# Exploring nanobody substitutions against shikimate kinase

The target is shikimate kinase from Corynebacterium glutamicum, an enzyme of the pathway that leads to the aromatic amino acids. The site is a mostly helical surface that mixes hydrophobic side chains with charged ones, and the binder is a nanobody.

Target sequence: MLLPIVVLVGLPGAGKSTIGRRLARALNTELVDSDELIERATGKACGAVFSELGEPAFRELEAIHVAEALKSSGVVSLGGGSVLTESTRELLKGQDVVWIDVPVEEGIRRTANERSRPVLQAADPAEHYRNLVKVRTPLYEEVATYRLRTNNRSPQQVVAAVLHHLEID

Starting nanobody: QVQLQESGGGLVQAGGSLRLSCAASGTTFAGYNLGWYRQAPGKQREWVAGILSKGATIYADFVKGRFTISRDNAKNTVFLQMNSLKPEDTAVYYCNRISSNPNSADLPWGKGTQVTVSS

Modelled complex:
């Protein structure tokens, strides 16, 4: 039975894709990204899938691809809303889950410049992002084995911190 | 043994319609997400439409508005209603369960059903 080396979770703008790619390279393994699995399965950008299906159906599809991603032996990056699904939170128990915790104002700034994300289509994107923080922070706390705050750290420093965490035991 | 059997293809003029069916034996469609795919000569197989286990539908951009996917779990069958057909829709059409593993098909592919659209 294969298990991930590490699972990355966190809000939009946390840099999970950049960190995940660098981490996979450093560990000489692959990155499996649940949003990319959805994109490969449907041939559509993940935001377009979300818009067409609506959130409840998107979470249903997402949960299947998250479950598959978690069977891999590499670095796994999960879409920011995946923790809303209870079955996903159950699968994360016993896994090494790193929460890439970006400061709220940094997350707002980063997502303001990324127009493909649903948060950028809200009437008040900053307020919407703050609501995401409020709703999802308890869920990241529930699933994470390591909360890595990224303020004042480069992607390279974040990767180094994750690698250090993985070598503790 | 698991088998997928596609049917309903044929030759039609541009602007015409066809209804494809795909029945499964040796497995169940209920509880699974299902998809239609197509493969033209010399091209890779591509996703066309999907229907989730609870009925939500999603379509490739190139067929949006012209095709409708549906399912009948009691008959273990998935359908594709194809309207306003274009010559570019000419391909062999296949069904499958939507694979959670992007490197492999979920079930063994059937023979497919040929759709040919004349200009």
């Amino acid at each position: 039975m294969l298990l991930p080396i590490v699972v990355l979770v966190g809000l939009p703008g946390a840099g999970k894709s950049t960190i995940g790619r660098r981490l996979a390279r450093a560990l000489n393994t692959e990155l499996v990204d649940s949003d990319e699995l959805i994109e490969r399965a449907t041939g559509k950008a993940c935001g377009a899938v979300f818009s067409e299906l609506g959130e409840p159906a998107f979470r249903e599809l997402e949960a299947i691809h998250v479950a598959e991603a978690l069977k891999s032996s590499g670095v796994v990056s999960l879409g920011g809303g995946s923790v809303l699904t209870e079955s996903t939170r159950e699968l994360l128990k016993g896994q090494d889950v790193v929460w890439i915790d970006v400061p709220v104002e940094e997350g707002i700034r980063r997502t303001a410049n990324e127009r493909s994300r649903p948060v950028l289509q809200a009437a008040d994107p900053a307020e919407h992002y703050r609501n995401l923080v409020k709703v999802r922070t308890p869920l990241y706390e529930e699933v994470a084995t390591y909360r890595l705050r990224t303020n004042n750290r480069s992607p390279q420093q974040v990767v180094a911190a994750v690698l250090h965490h993985l070598e503790i035991d | 043994q698991v088998q997928l059997q596609e049917s309903g293809g044929g030759l039609v003029q541009a602007g015409g319609s066809l209804r494809l069916s795909c029945a499964a034996s040796g497995t169940t469609f209920a509880g699974y997400n299902l998809g239609w795919y197509r493969q033209a000569p010399g091209k890779q197989r591509e996703w066309v439409a999907g229907i989730l286990s609870k009925g939500a539908t999603i379509y490739a951009d190139f067929v949006k508005g012209r095709f409708t996917i549906s399912r009948d779990n009691a008959k273990n069958t998935v359908f594709l209603q194809m309207n306003s057909l274009k010559p570019e829709d000419t391909a062999v059409y296949y069904c499958n369960r939507i694979s959670s593993n992007p490197n492999s098909a979920d079930l063994p592919w059937g023979k497919g059903t040929q759709v040919t659209v004349s200009s």

Every structure here is predicted, and every effect comes from comparing computed interface scores rather than from measurement. Residues are numbered sequentially along each chain, without an antibody numbering scheme. Each variant is built on the running best, which at first is the starting nanobody.

## N33->P/N103->E

The binder's N33, in CDR1, only grazes target E60, L61 and I64, while its N103, in CDR3, hydrogen-bonds to target R40. With proline at 33 and glutamate at 103, the variant is predicted to bind more tightly and becomes the running best.

P33 rests against target I64, and E103 has no lasting partner. Binder S53 gains a backbone hydrogen bond to target E60, although some other CDR2 contacts fall away. Proline's nonpolar ring may suit this spot better than an amide, but the substitutions arrive together, so neither can take the credit alone.

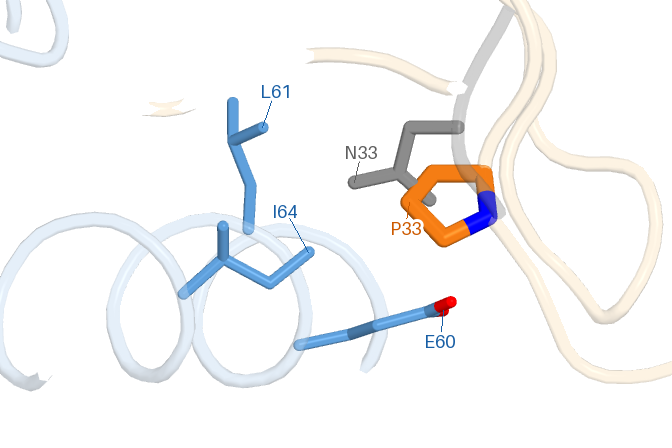
N33->P beside target E60, L61 and I64, with the old side chain in gray, the new one in orange and target residues in blue. Each close-up shows one of several predicted models, with close polar atoms joined by dashes; the description keeps to bonds found in a majority of the models.

## N101->D

In the running best, N101 of CDR3 makes no consistent contact with the target. Turning it into aspartate is expected to reduce affinity sharply.

The nanobody can no longer be placed reliably. No lost contact of the asparagine explains this, though an added negative charge near target E68 may be unfavorable.

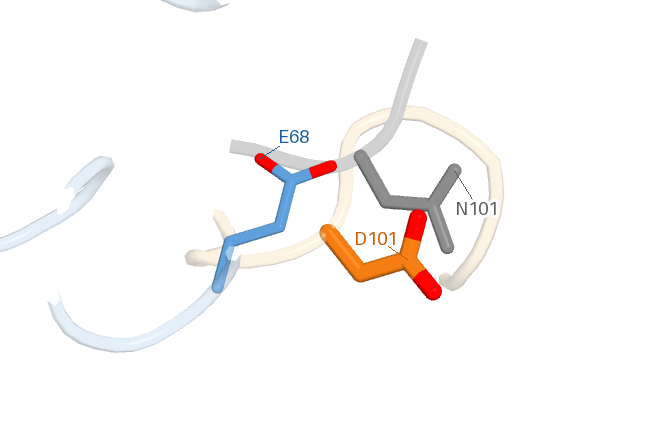
N101->D, shown with target E68.

## I98->T

Threonine replaces I98, a CDR3 residue that brushes target L61 and I64. The variant is far inferior by the score.

The prediction settles on no convincing arrangement of the complex. A smaller, more polar side chain is plausibly a poor match for those hydrophobic target residues.

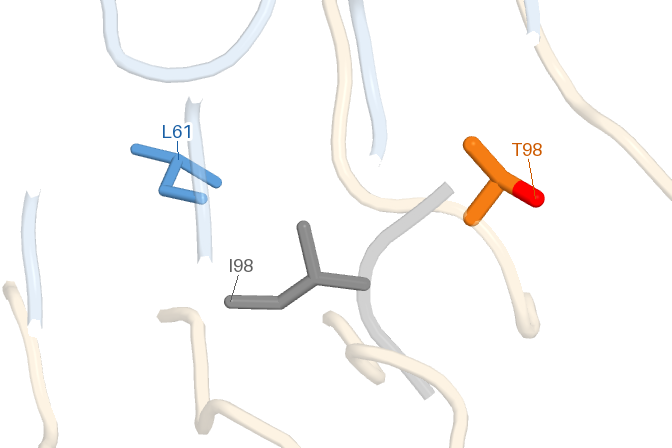
I98->T, shown with target L61.

## Y59->R/I98->S

The backbone of Y59, in CDR2, hydrogen-bonds to target K44, and binder I98 lies just within reach of target L61 and I64. With arginine and serine in their places, the nanobody is predicted to bind far more weakly.

Its position on the target becomes uncertain. Serine may share threonine's drawback at 98, and arginine may be repelled by target K44, but the effects cannot be separated.

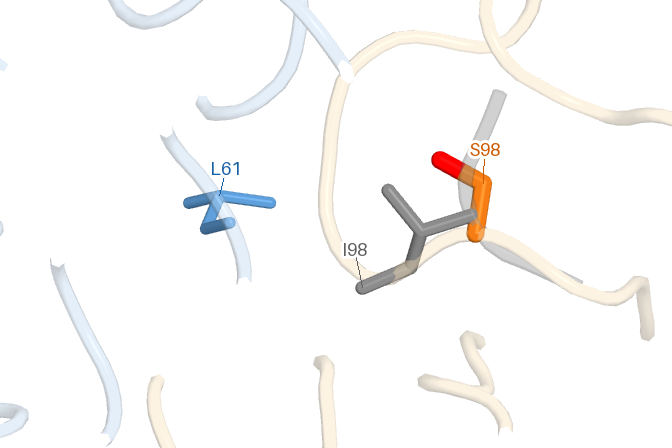
I98->S near target L61, with the variant overlaid on the earlier design's pose.

## I58->Q

I58 of CDR2 nestles among target K44, V49, E52 and L53. Glutamine here brings a large drop in expected affinity.

No dependable binding geometry emerges. The likely cost is putting a long, flexible, polar side chain against the nonpolar surface of target V49 and L53.

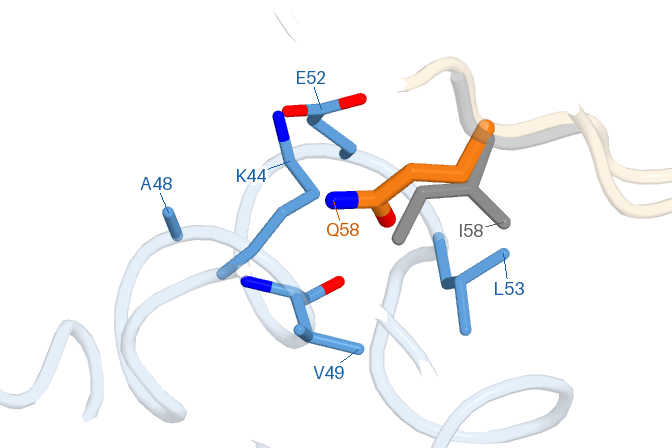
I58->Q overlaid on the earlier design's pose, among target K44, A48, V49, E52 and L53.

## S99->F/S100->N

Two neighboring CDR3 serines become phenylalanine and asparagine. S99 skims target A41 and H65, while S100 sits against target H65 and E68. By the score, the variant is greatly inferior to the running best.

The modelled complex is too uncertain to show new contacts. Both side chains grow, so crowding against the target helix is a reasonable guess, though either substitution could be responsible.

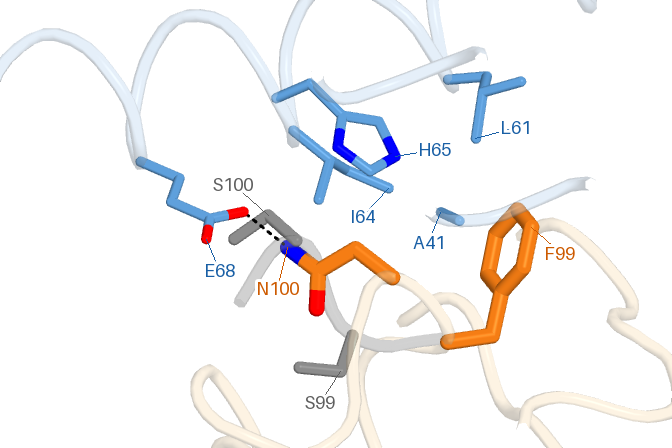
S99->F/S100->N, shown with target A41, L61, I64, H65 and E68.

## Y59->E

This time the binder's Y59, which holds target K44 through its backbone, changes alone, to glutamate. By the score the variant is about level with the running best, and it is not kept.

E59 makes the same backbone hydrogen bond. Binder L52 and I98 gain packing against target L61, while framework W47 loses its packing against target K44. A bond made by the main chain probably depends little on the side chain.

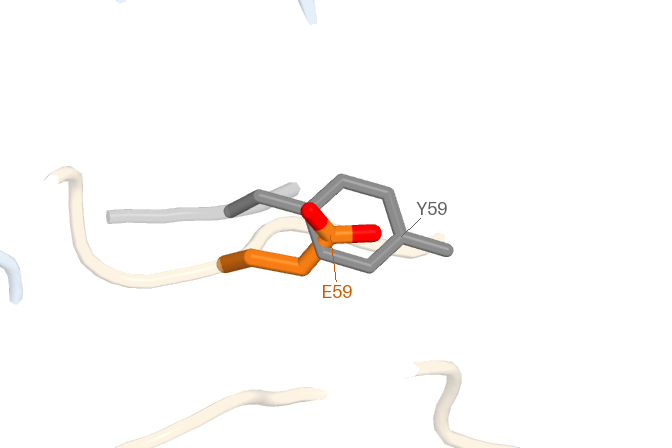
Y59->E, with no target residue close enough to be drawn.

## K54->R

Arginine takes the place of K54, a CDR2 residue in glancing contact with target E60. The variant is predicted to bind more weakly.

R54 also only grazes E60, forming no salt bridge, and binder L52 picks up contact with target L61. The positive charge is preserved, and these contacts do not explain the decline.

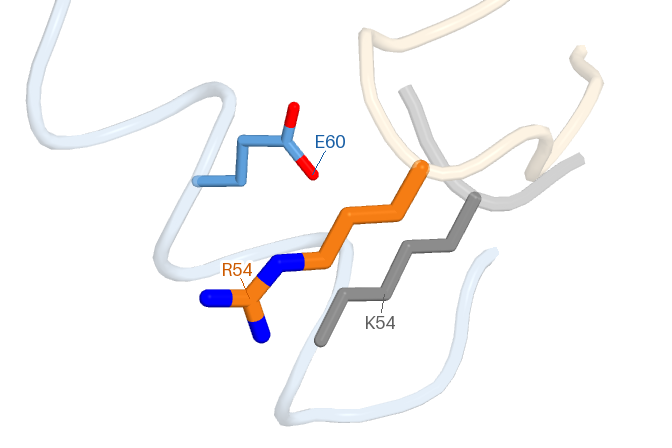
K54->R, shown with target E60.

## I98->Y

Binder I98, with its light touch on target L61 and I64, now becomes tyrosine. The substitution is expected to enhance affinity greatly, and the variant becomes the running best.

Y98 presses against target L61, I64 and H65 and hydrogen-bonds to H65. Binder S100 gains a hydrogen bond to the same histidine, and framework D61 no longer sits close to the like charge of target E52. The aromatic ring appears to cover a hydrophobic surface that isoleucine hardly reaches, while tyrosine's hydroxyl suits a polar neighbor at its edge. That reading also fits the poor showing of the much shorter threonine.

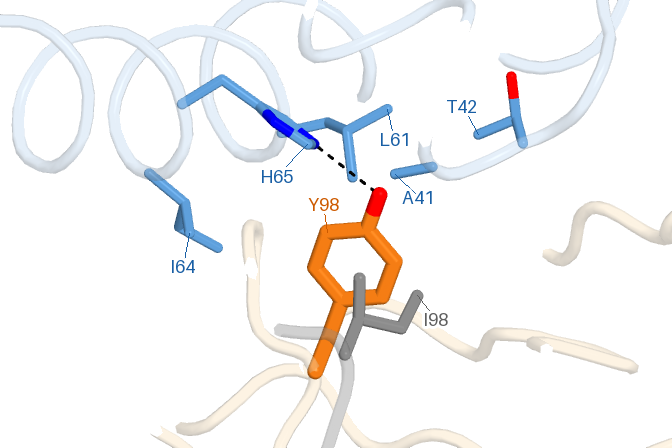
I98->Y among target A41, T42, L61, I64 and H65.

## S104->H

S104 of CDR3, which makes only marginal contact with target E68, is changed to histidine. Predicted binding is essentially unchanged, so the serine stays.

H104 hydrogen-bonds to target E68 and lies against both E68 and K71, and binder N101 also engages E68. Elsewhere, binder W47 lets go of target T42, binder L52 of target L53, and the backbone of binder Y59 of target K44. Gains at one end of the interface may be cancelled by losses at the other.

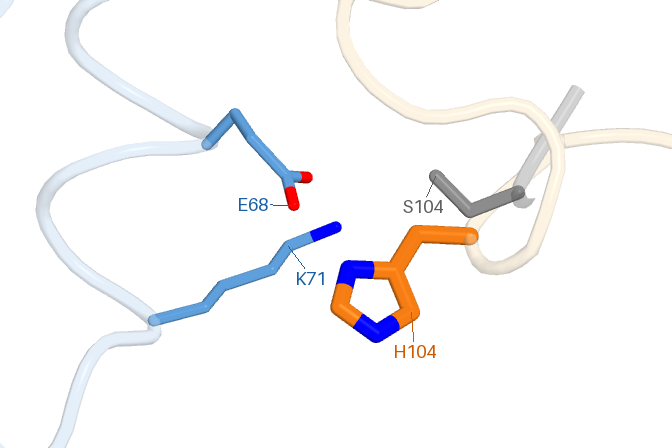
S104->H beside target E68 and K71.

## I58->Y/Y59->N

Binder I58 contacts target K44, V49, E52 and L53, and the backbone of its neighbor Y59 now bonds to both K44 and E52. Substituting tyrosine and asparagine, respectively, gives a variant that is far inferior by the score.

The nanobody has no well-defined placement. Since position 59 tolerates glutamate in an earlier variant, suspicion falls on the bulky ring at 58, but this pair does not isolate it.

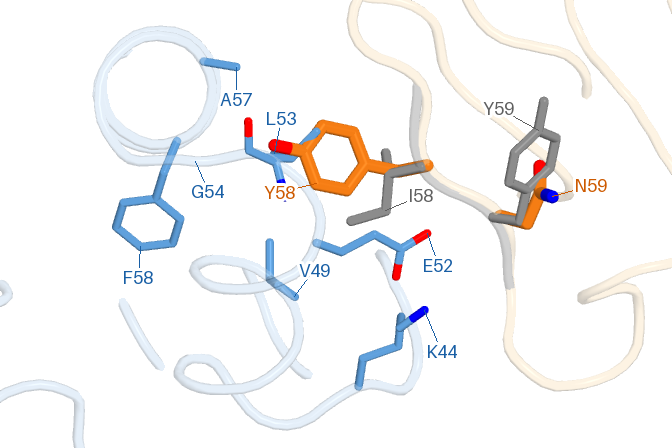
I58->Y/Y59->N overlaid on the earlier design's pose, near target K44, V49, E52, L53 and A57.

## I58->H

Histidine is tried alone in place of binder I58, against the same patch of target K44, V49, E52 and L53. The nanobody is predicted to bind much more weakly.

Again the complex cannot be modelled with confidence. A flat, polar ring probably fits poorly where a branched aliphatic side chain meets the target's valine and leucine.

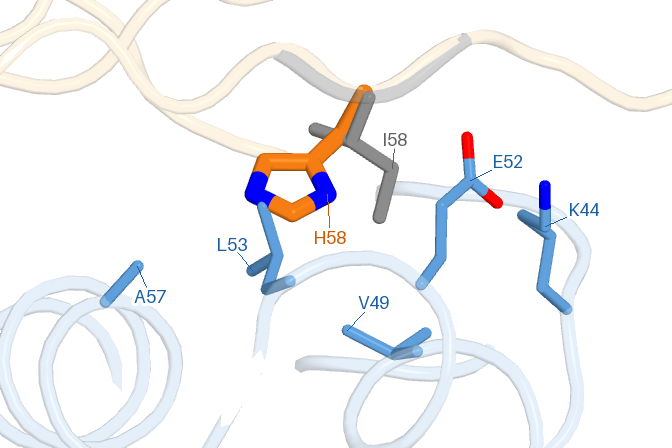
I58->H overlaid on the earlier design's pose, among target K44, V49, E52, L53 and A57.

## Y98->L

Leucine replaces binder Y98, which covers target L61, I64 and H65 and hydrogen-bonds to the histidine. This is expected to reduce affinity substantially.

L98 retains only a faint contact with target L61, while binder S100 trades its packing against target E68 for a hydrogen bond. Hydrophobicity alone seems insufficient at 98, where tyrosine's reach, ring and hydrogen bond may all contribute.

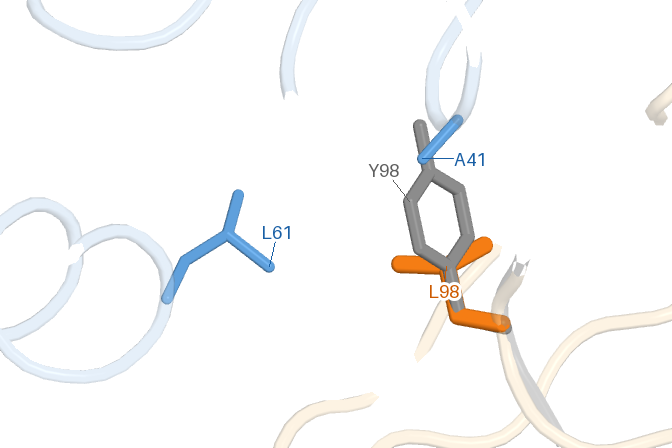
Y98->L near target A41 and L61, with the old binder overlaid on the new pose.

## I58->T

Binder I58, lodged among target K44, V49, E52 and L53, becomes threonine. The score is about the same, and isoleucine is retained.

T58 still lies against target E52 and L53 and adds a hydrogen bond to E52, but gives up K44 and V49. The new bond may offset the lost packing. Threonine also branches close to the backbone as isoleucine does, which could explain why it is tolerated when glutamine and histidine are not.

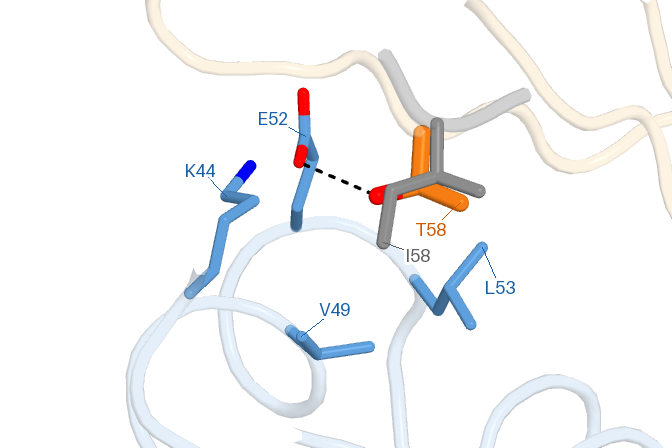
I58->T, shown with target K44, V49, E52 and L53.

## A105->P

Proline is substituted for A105, a CDR3 residue with no regular partner on the target. The variant is superior by the score and becomes the running best.

P105 has no regular partner either, and the one gain is that binder P33 now rests against target E60. Proline restricts the backbone and might hold CDR3 in a favorable shape, though the contacts alone do not establish a cause.

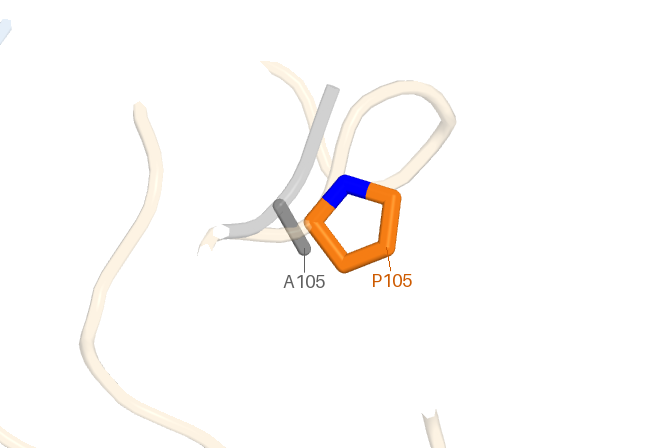
A105->P, with no target residue near enough to be drawn.

## I58->L

Binder I58, still touching target K44, V49, E52 and L53, is exchanged for its isomer leucine. Expected affinity hardly moves, and the substitution is not carried forward.

L58 keeps all those partners and also reaches target T42. A branched hydrophobic side chain of the same size appears to do the same job, with no evident benefit from the extra contact.

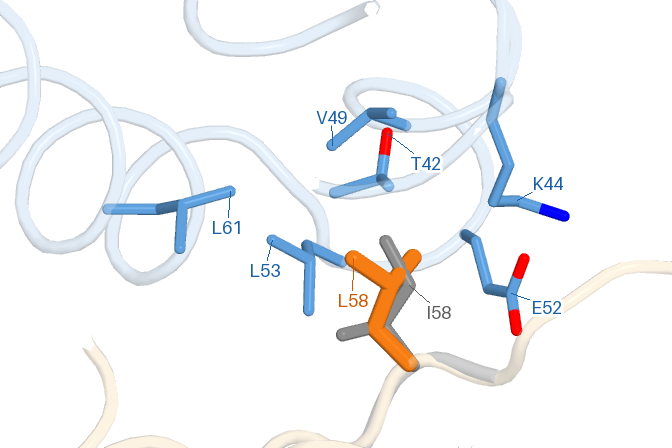
I58->L among target T42, K44, V49, E52, L53 and L61.

## S100->R

S100 of CDR3 hydrogen-bonds to target H65 and sits against H65 and E68. With arginine here, the variant is predicted to bind far more weakly.

R100 touches both residues and forms a salt bridge with E68. However, this position's hydrogen bond to H65 is gone, and binder Y98 loses its packing against target I64. The long side chain may disturb the fit around the tyrosine at a cost that a surface salt bridge cannot repay.

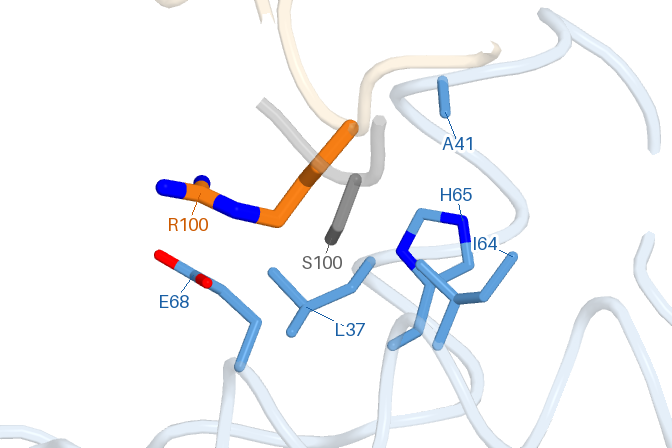
S100->R, shown with target L37, A41, I64, H65 and E68.

## L52->V/S53->N

In CDR2, L52 spans target L53, A57, E60 and L61, while S53 hydrogen-bonds to target E60 through both backbone and side chain. Changing them to valine and asparagine yields a variant that is inferior by the score.

V52 keeps only target A57 and E60, and N53 merely brushes E60. Binder P33 loses its packing against E60, and binder Y59 its backbone bond to target E52. Valine may be too short to reach the two leucines and asparagine poorly shaped for serine's bonds, but their shares of the loss are unknown.

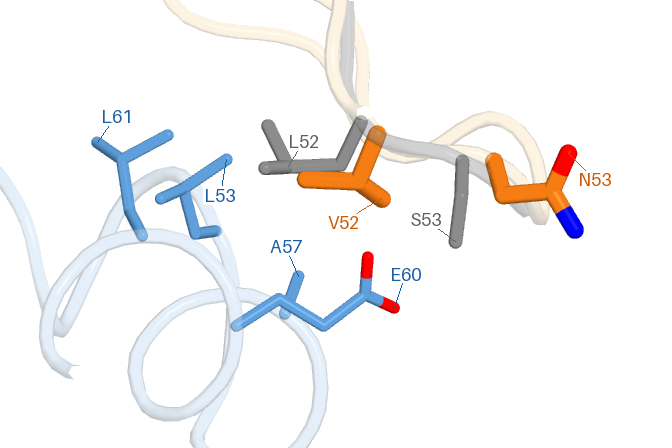
L52->V/S53->N beside target L53, A57, E60 and L61.

## The design with N33->P/I98->Y/N103->E/A105->P

The overall best design combines the first pair of substitutions with I98->Y and A105->P. It is predicted to bind far more tightly than the starting nanobody, and its interface is modelled with confidence.

Final nanobody: QVQLQESGGGLVQAGGSLRLSCAASGTTFAGYPLGWYRQAPGKQREWVAGILSKGATIYADFVKGRFTISRDNAKNTVFLQMNSLKPEDTAVYYCNRYSSNPESPDLPWGKGTQVTVSS

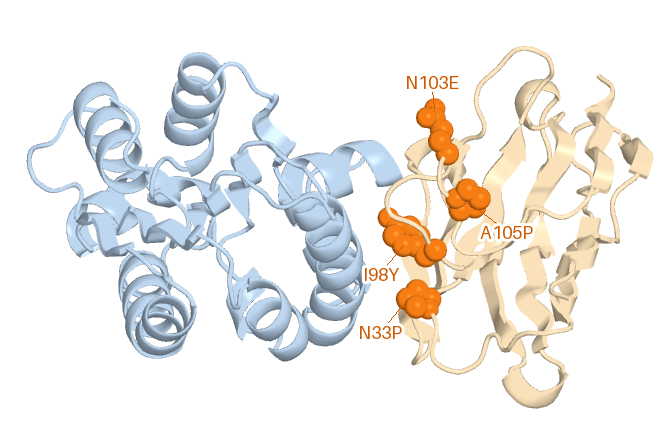
The whole final complex, with the target in pale blue, the binder in pale orange and the side chains that differ from the start as orange spheres.

## What this target wants from a binder

The predictions favor covering two hydrophobic patches and hydrogen-bonding to the polar residues around them. At target L61, I64 and H65, they favor tyrosine at binder position 98 by a wide margin over isoleucine or leucine, with a small serine at 100 sharing the hold on H65. At target V49 and L53, they favor a compact, branched side chain at binder position 58, where isoleucine, leucine and threonine perform similarly.

Between the patches, the favored binder residues are L52 for hydrophobic reach and S53 for hydrogen bonds to target E60. At the edge, the backbone of binder residue 59 bonds to target K44 and E52, and framework D61 pairs with K44. Proline at 105 is favored despite having no direct partner, as is the combination of P33 and E103.

The predictions disfavor glutamine or histidine at binder position 58, small polar residues at 98, arginine at 54 or 100, aspartate at 101, and the bulkier F99/N100 pair. On this surface, they reward a close fit at the two patches more than an added salt bridge or hydrogen bond at the rim.